# Designing a minibinder for a Verrucomicrobiota L,D-transpeptidase

The target was an L,D-transpeptidase from Verrucomicrobiota, possibly a single domain of it.

Target sequence: MEKLSPRRREANKKAQPPSPRALVVNVGTQTLRVIEGRKTVATFSVSTSKFGLGNKEGSLKTPTGRFRIARKIGGTAPLWTIFRARKNTGRRAKPGGKDDLVLTRILTLDGLEKSNANSLARYIYIHGTNQEHLIGRPASHGCVRLRNLDMAKLYRLVRKGSLVRIVPPVSRPR

Starting minibinder: QDEEDEEDYAPLFRALNFNRSQKRTYLRLMRQYQKNPTPAVRQQLRELYASVGEEEFFRLAFGQ

All structures and binding effects here came from computation rather than measurement.

## Around the target's K56–K61 loop

The first step was D8S/G63D. D8, in the binder's helix 1, lay against target K56 and made a backbone hydrogen bond to K61, while G63, in the tail, grazed target Y123. Predicted affinity rose sharply, and both swaps were carried forward. S8 kept the same contacts and D63 still only grazed Y123, but the binder's Q64 now met target V102 and Y123 and formed a backbone hydrogen bond to R86. A better-seated tail may explain the gain, though this step could not separate the swaps.

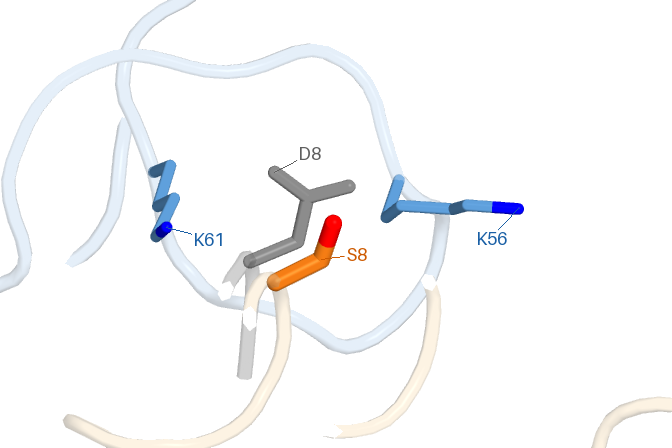
D8S beside target K56 and K61, with the old side chain in gray, the new one in orange and target residues in blue. Each close-up shows one of several predicted models, with close polar atoms joined by dashes; the text goes by what most predictions agree on, which may be fewer bonds.

Next came F62Y in helix 4, where F62 rested against target G58. The variant was predicted to bind far more weakly, and no reliable complex emerged. Glycine lets a ring come close to the backbone, perhaps leaving no room for an added hydroxyl.

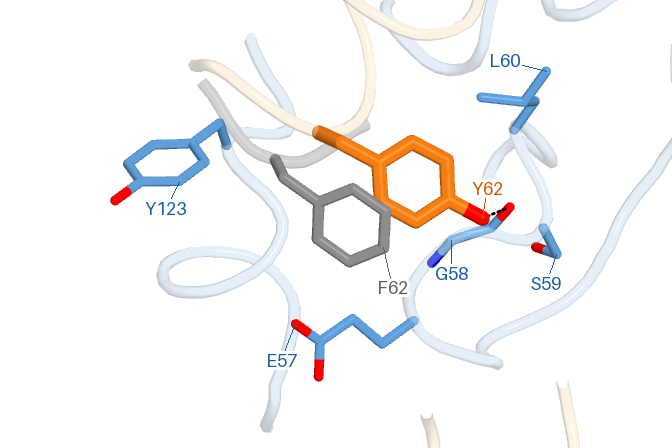
F62Y with target E57, G58, S59, L60 and Y123.

Y33H changed a helix 2 tyrosine that leaned on target E57. The swap was computed to stabilize binding and was kept. H33 hydrogen-bonded to E57, and the binder's F62 also reached that glutamate, while its A61 eased away from target L60. A compact hydrogen-bond donor probably suited the carboxylate better than simple ring contact.

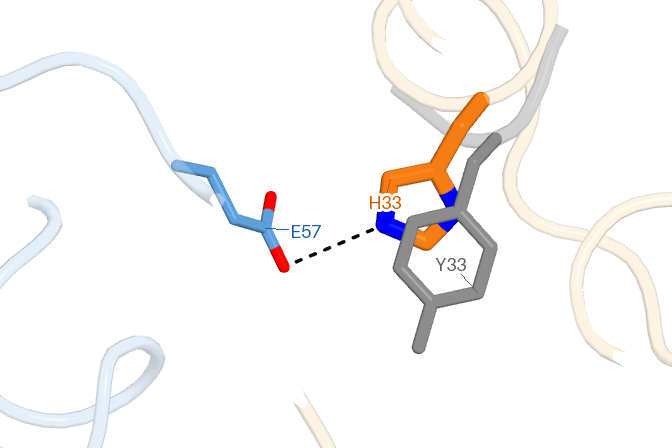
Y33H next to target E57.

## Helix 1 and target F51, S59 and L60

L12I altered a binder leucine touching target L60. The target was expected to be bound less well than by the best design so far. I12 reached target F51 and S59 as well as L60, so the broader contact did not explain the drop. Isoleucine branches close to the backbone and may have fitted this helix less comfortably.

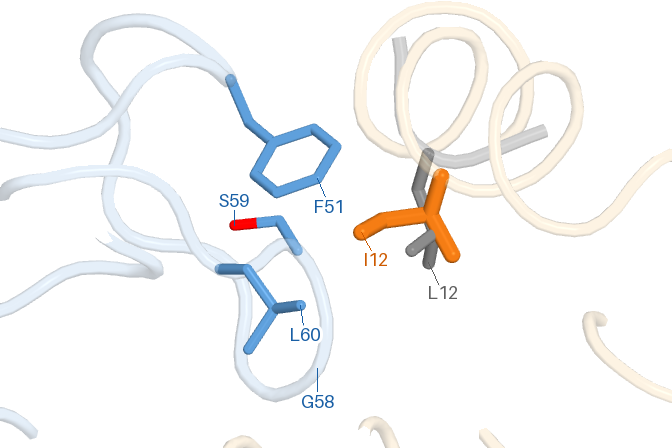
L12I among target F51, G58, S59 and L60.

P11N replaced a binder proline nestled against target F51 and K61. Much weaker binding was predicted, with no dependable placement on the target. A flexible, polar amide was probably a poor substitute for a compact nonpolar ring beside a phenylalanine.

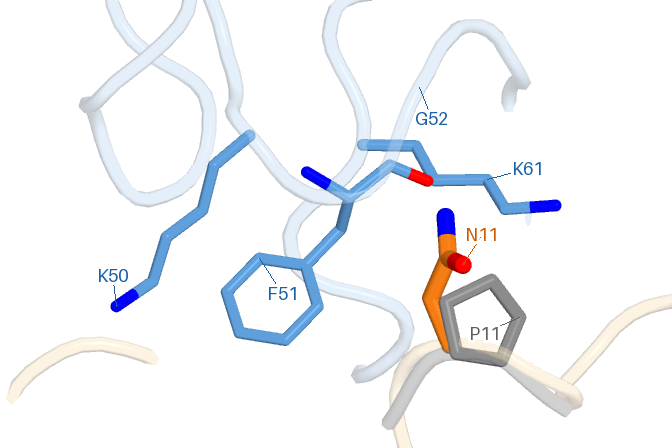
P11N overlaid on the earlier pose, near target K50, F51, G52 and K61.

Y9F/L12Q changed two helix 1 residues. Y9 lay along target K56, G58 and S59 and hydrogen-bonded to the E57 backbone, while L12 touched target L60. Modelled affinity fell steeply. The binder docked differently, with F9 skimming target L60 and Q12 meeting Y123, Y125 and C143, including a hydrogen bond to the Y123 backbone. Losing the hydroxyl, making position 12 polar, or both could have undone the original fit.

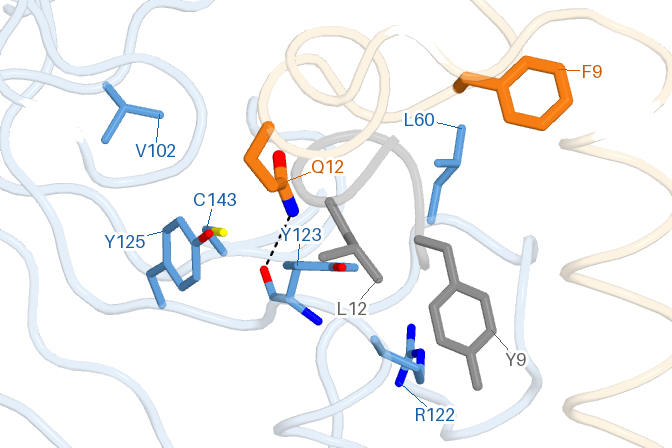
Y9F/L12Q with the old binder overlaid on the new pose, near target L60, V102, R122, Y123, Y125 and C143.

## Helix 4 and the start of helix 1

R59L/F62M edited helix 4, where R59 sat against the similarly charged target R84 and F62 covered target E57 and G58. This binder was predicted to hold on far more weakly. L59 found no lasting partner, and M62 touched E57 but left G58. The binder's A61 regained target L60, but Q64 lost its backbone hydrogen bonds to target R86 and Y125. The loosened tail may have mattered, though neither swap could be blamed alone.

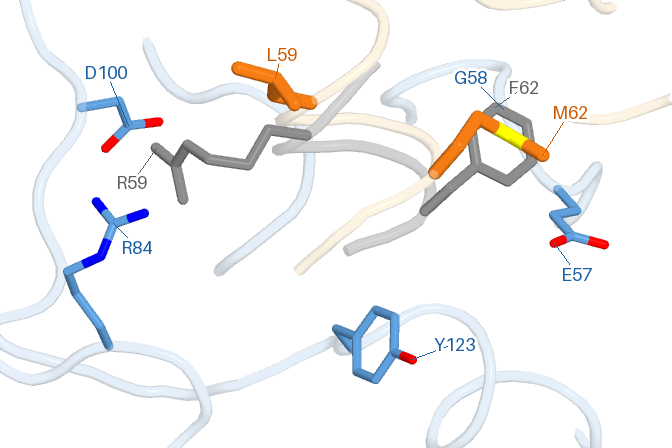
R59L/F62M with target E57, G58, R84, D100 and Y123.

Y9K swapped out the binder tyrosine that lined target K56, G58 and S59 and bonded to the E57 backbone. The computed effect was strongly destabilizing, and the binder had no convincing position. Lysine lacked both ring and hydroxyl, and presumably brought unwelcome positive charge near target K56.

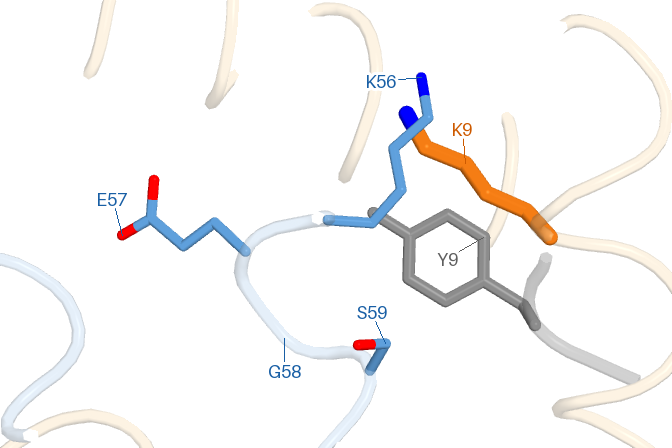
Y9K overlaid on the earlier pose, beside target K56, E57, G58 and S59.

R59D/L60H changed the binder arginine beside target R84 and the binder leucine touching target D100 and H141. The target was expected to be bound about as well as before, so the best design so far stayed. H60 kept both neighbors, while D59 formed no lasting contact, despite a charge that could suit R84. Both positions seemed tolerant, unless the swaps offset each other.

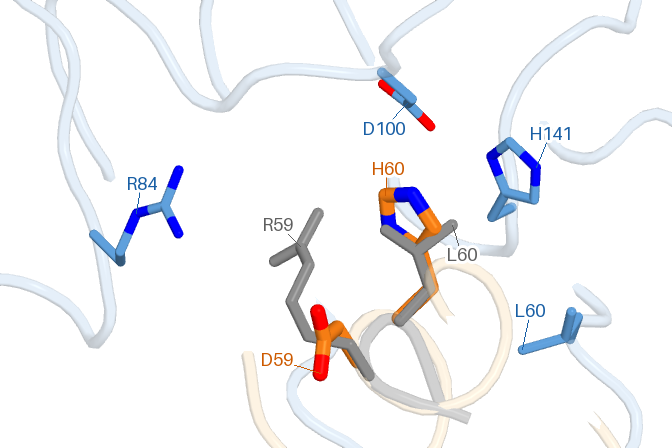
R59D/L60H with target L60, R84, D100 and H141.

D5N removed the charge from a helix 1 aspartate that formed a salt bridge with target K56. Predicted binding was far weaker. N5 made no persistent contact, and because asparagine is nearly the same size, the missing charge was the likely cause.

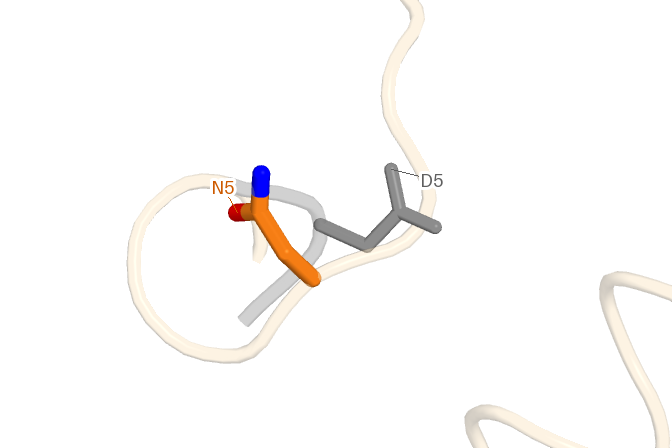
D5N with the old binder overlaid on the new pose, and no target residue close enough to draw.

A61L enlarged a helix 4 alanine that lightly brushed target G58, L60, R122 and Y123. Much of the modelled affinity was lost. The binder moved to another surface, where L61 met target A22 and L163 and made a backbone hydrogen bond to R66. The alanine's faint contacts probably marked a tight space that leucine could not enter.

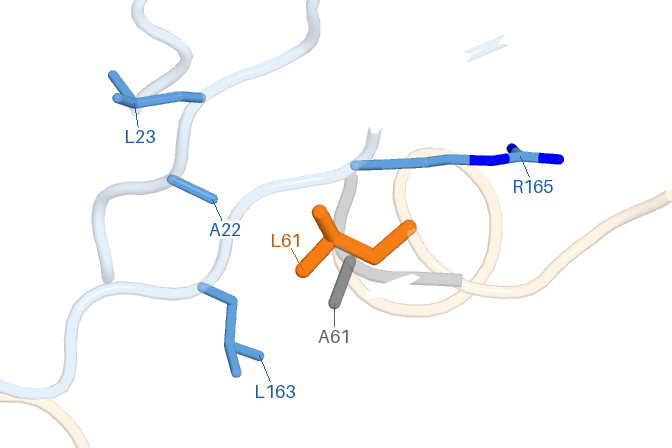
A61L with the old binder overlaid on the new pose, near target A22, L23, L163 and R165.

## The binder's loop and the helices facing the target

E54K reversed a charge in the binder loop before helix 4, at a position with no consistent target contact. The variant was predicted to bind more strongly and became the best design so far. K54 had no regular partner either, so contacts did not explain the gain. It may have eased repulsion among the binder's nearby glutamates.

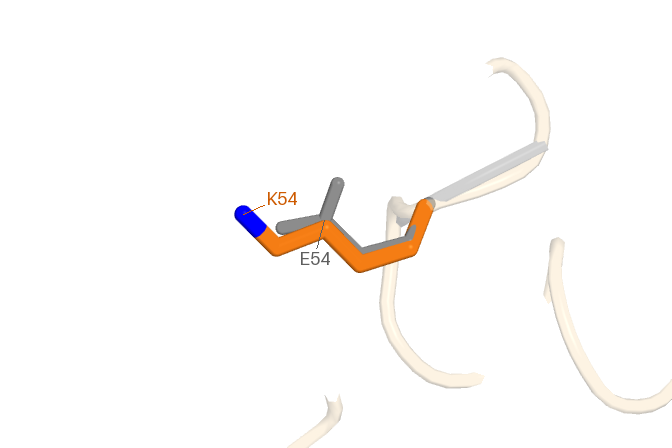
E54K, with no target residue close enough to draw.

P11R returned to the binder proline against target F51 and K61. It was computed to destabilize binding severely, leaving no credible complex. As with asparagine, losing the compact nonpolar ring seemed the likely problem, here perhaps compounded by repulsion from K61.

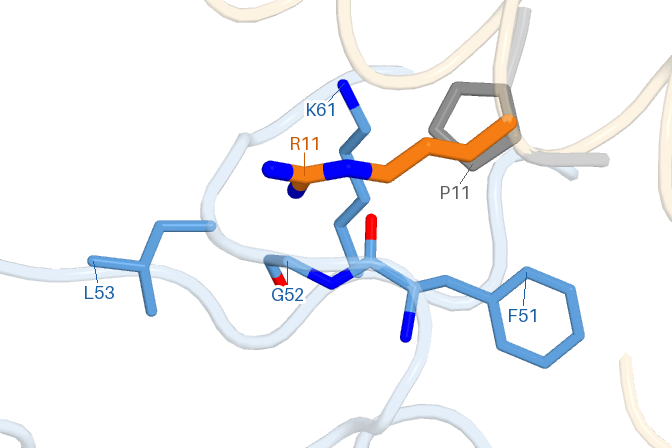
P11R overlaid on the earlier pose, near target F51, G52, L53 and K61.

D5E/F57L lengthened the binder acid paired with target K56 and shrank the helix 4 phenylalanine set against target F51, L60 and H141. The target was expected to be bound far less well, and the docking became uncertain. A misaligned salt bridge or an underfilled hydrophobic patch could each have been responsible.

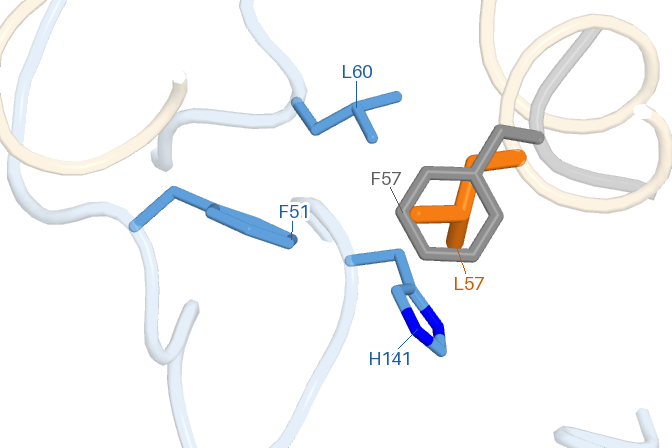
F57L with target F51, L60 and H141.

Y26L replaced a helix 2 tyrosine that had hydrogen-bonded to the target G58 backbone in the starting design but now only skimmed it. Predicted binding was much weaker, with no trustworthy pose. So faint a contact hardly explained this, and the tyrosine may also have braced the binder's own helices.

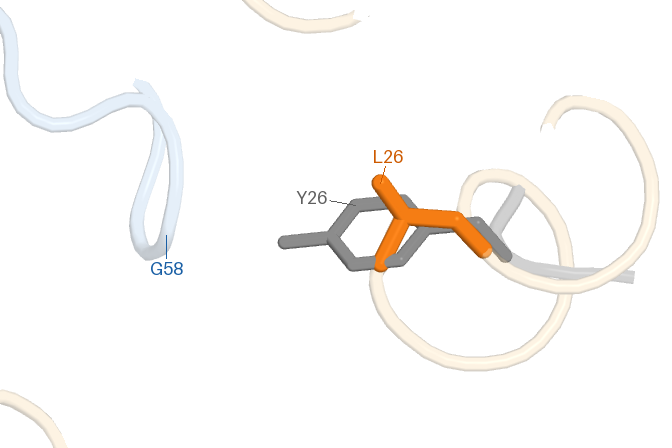
Y26L overlaid on the earlier pose, beside target G58.

S8D restored the original aspartate where the binder's serine touched target K56 and made a backbone hydrogen bond to K61. Computed affinity was essentially unchanged, and serine stayed. D8 kept both contacts, although the binder's R59 no longer crowded target R84 and its Q64 no longer rested against target Y125. This suggested that G63D had supplied most of the first step's gain.

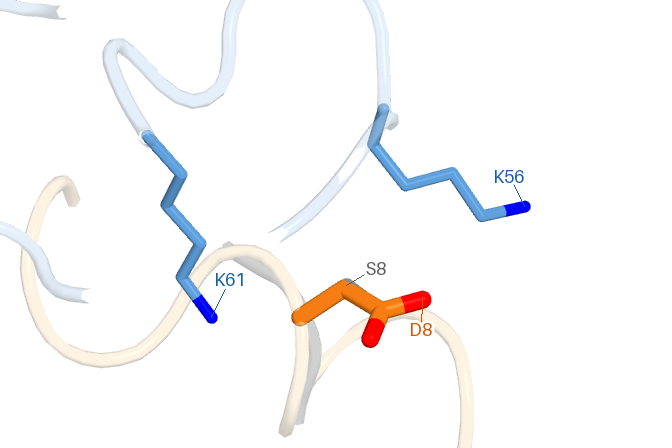
S8D beside target K56 and K61.

M30A/F62K trimmed a helix 2 methionine touching target E57 and put a charge in place of the binder ring over target E57 and G58. This binder was predicted to bind far more weakly and could not be placed reliably. Both swaps removed nonpolar cover from the same loop, and either may have been enough to unseat it.

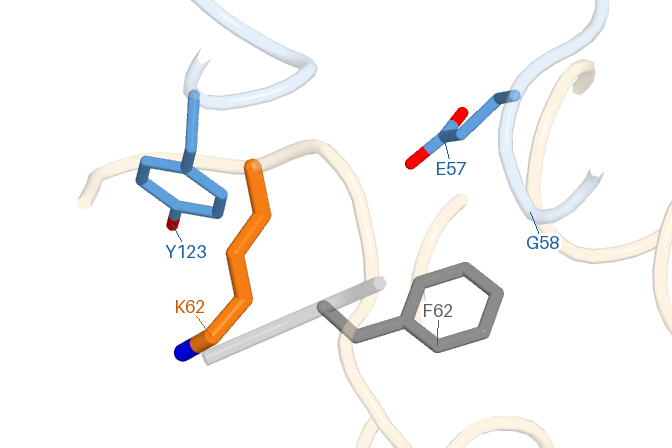
F62K overlaid on the earlier pose, near target E57, G58 and Y123.

## What this target wants from a binder

The best design overall carried D8S/Y33H/E54K/G63D. It had a confidently modelled interface and was predicted to bind far better than the start.

Final minibinder: QDEEDEESYAPLFRALNFNRSQKRTYLRLMRQHQKNPTPAVRQQLRELYASVGKEEFFRLAFDQ

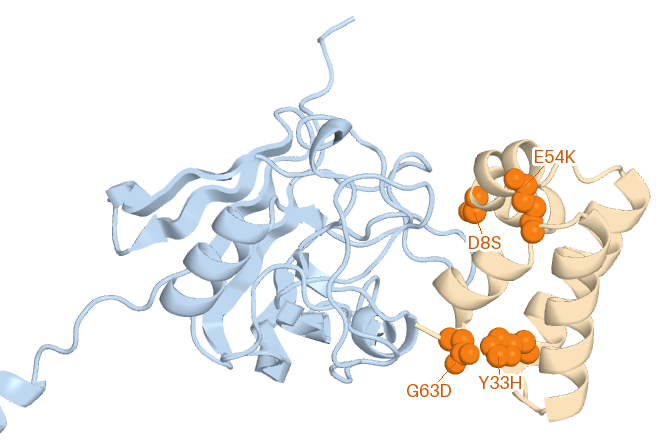
The final complex, with the target in pale blue, the binder in pale orange and side chains that differ from the start as orange spheres.

The predictions favored a close fit around the target's F51 and its K56–K61 loop. In the binder's helix 1, that meant aspartate at 5 to pair with target K56, tyrosine at 9 to line the loop, proline at 11 against target F51, and leucine at 12 against target L60. In helix 2, they favored histidine at 33 to hydrogen-bond with target E57, and tyrosine at 26.

In helix 4, the preference was for a small alanine at 61 and phenylalanine at 62 over target G58. The binder's M30 and F57 also looked worth keeping, although neither was changed alone. Lysine at 54 and probably aspartate at 63 helped with little or no direct contact, the latter perhaps by seating Q64 against target R86, V102 and Y123. Binder positions 8, 59 and 60 appeared more forgiving.

The predictions argued against neutralizing the binder's D5, putting lysine at 9, making 11 polar or charged, adding bulk at 61, or giving the ring at 62 even a hydroxyl.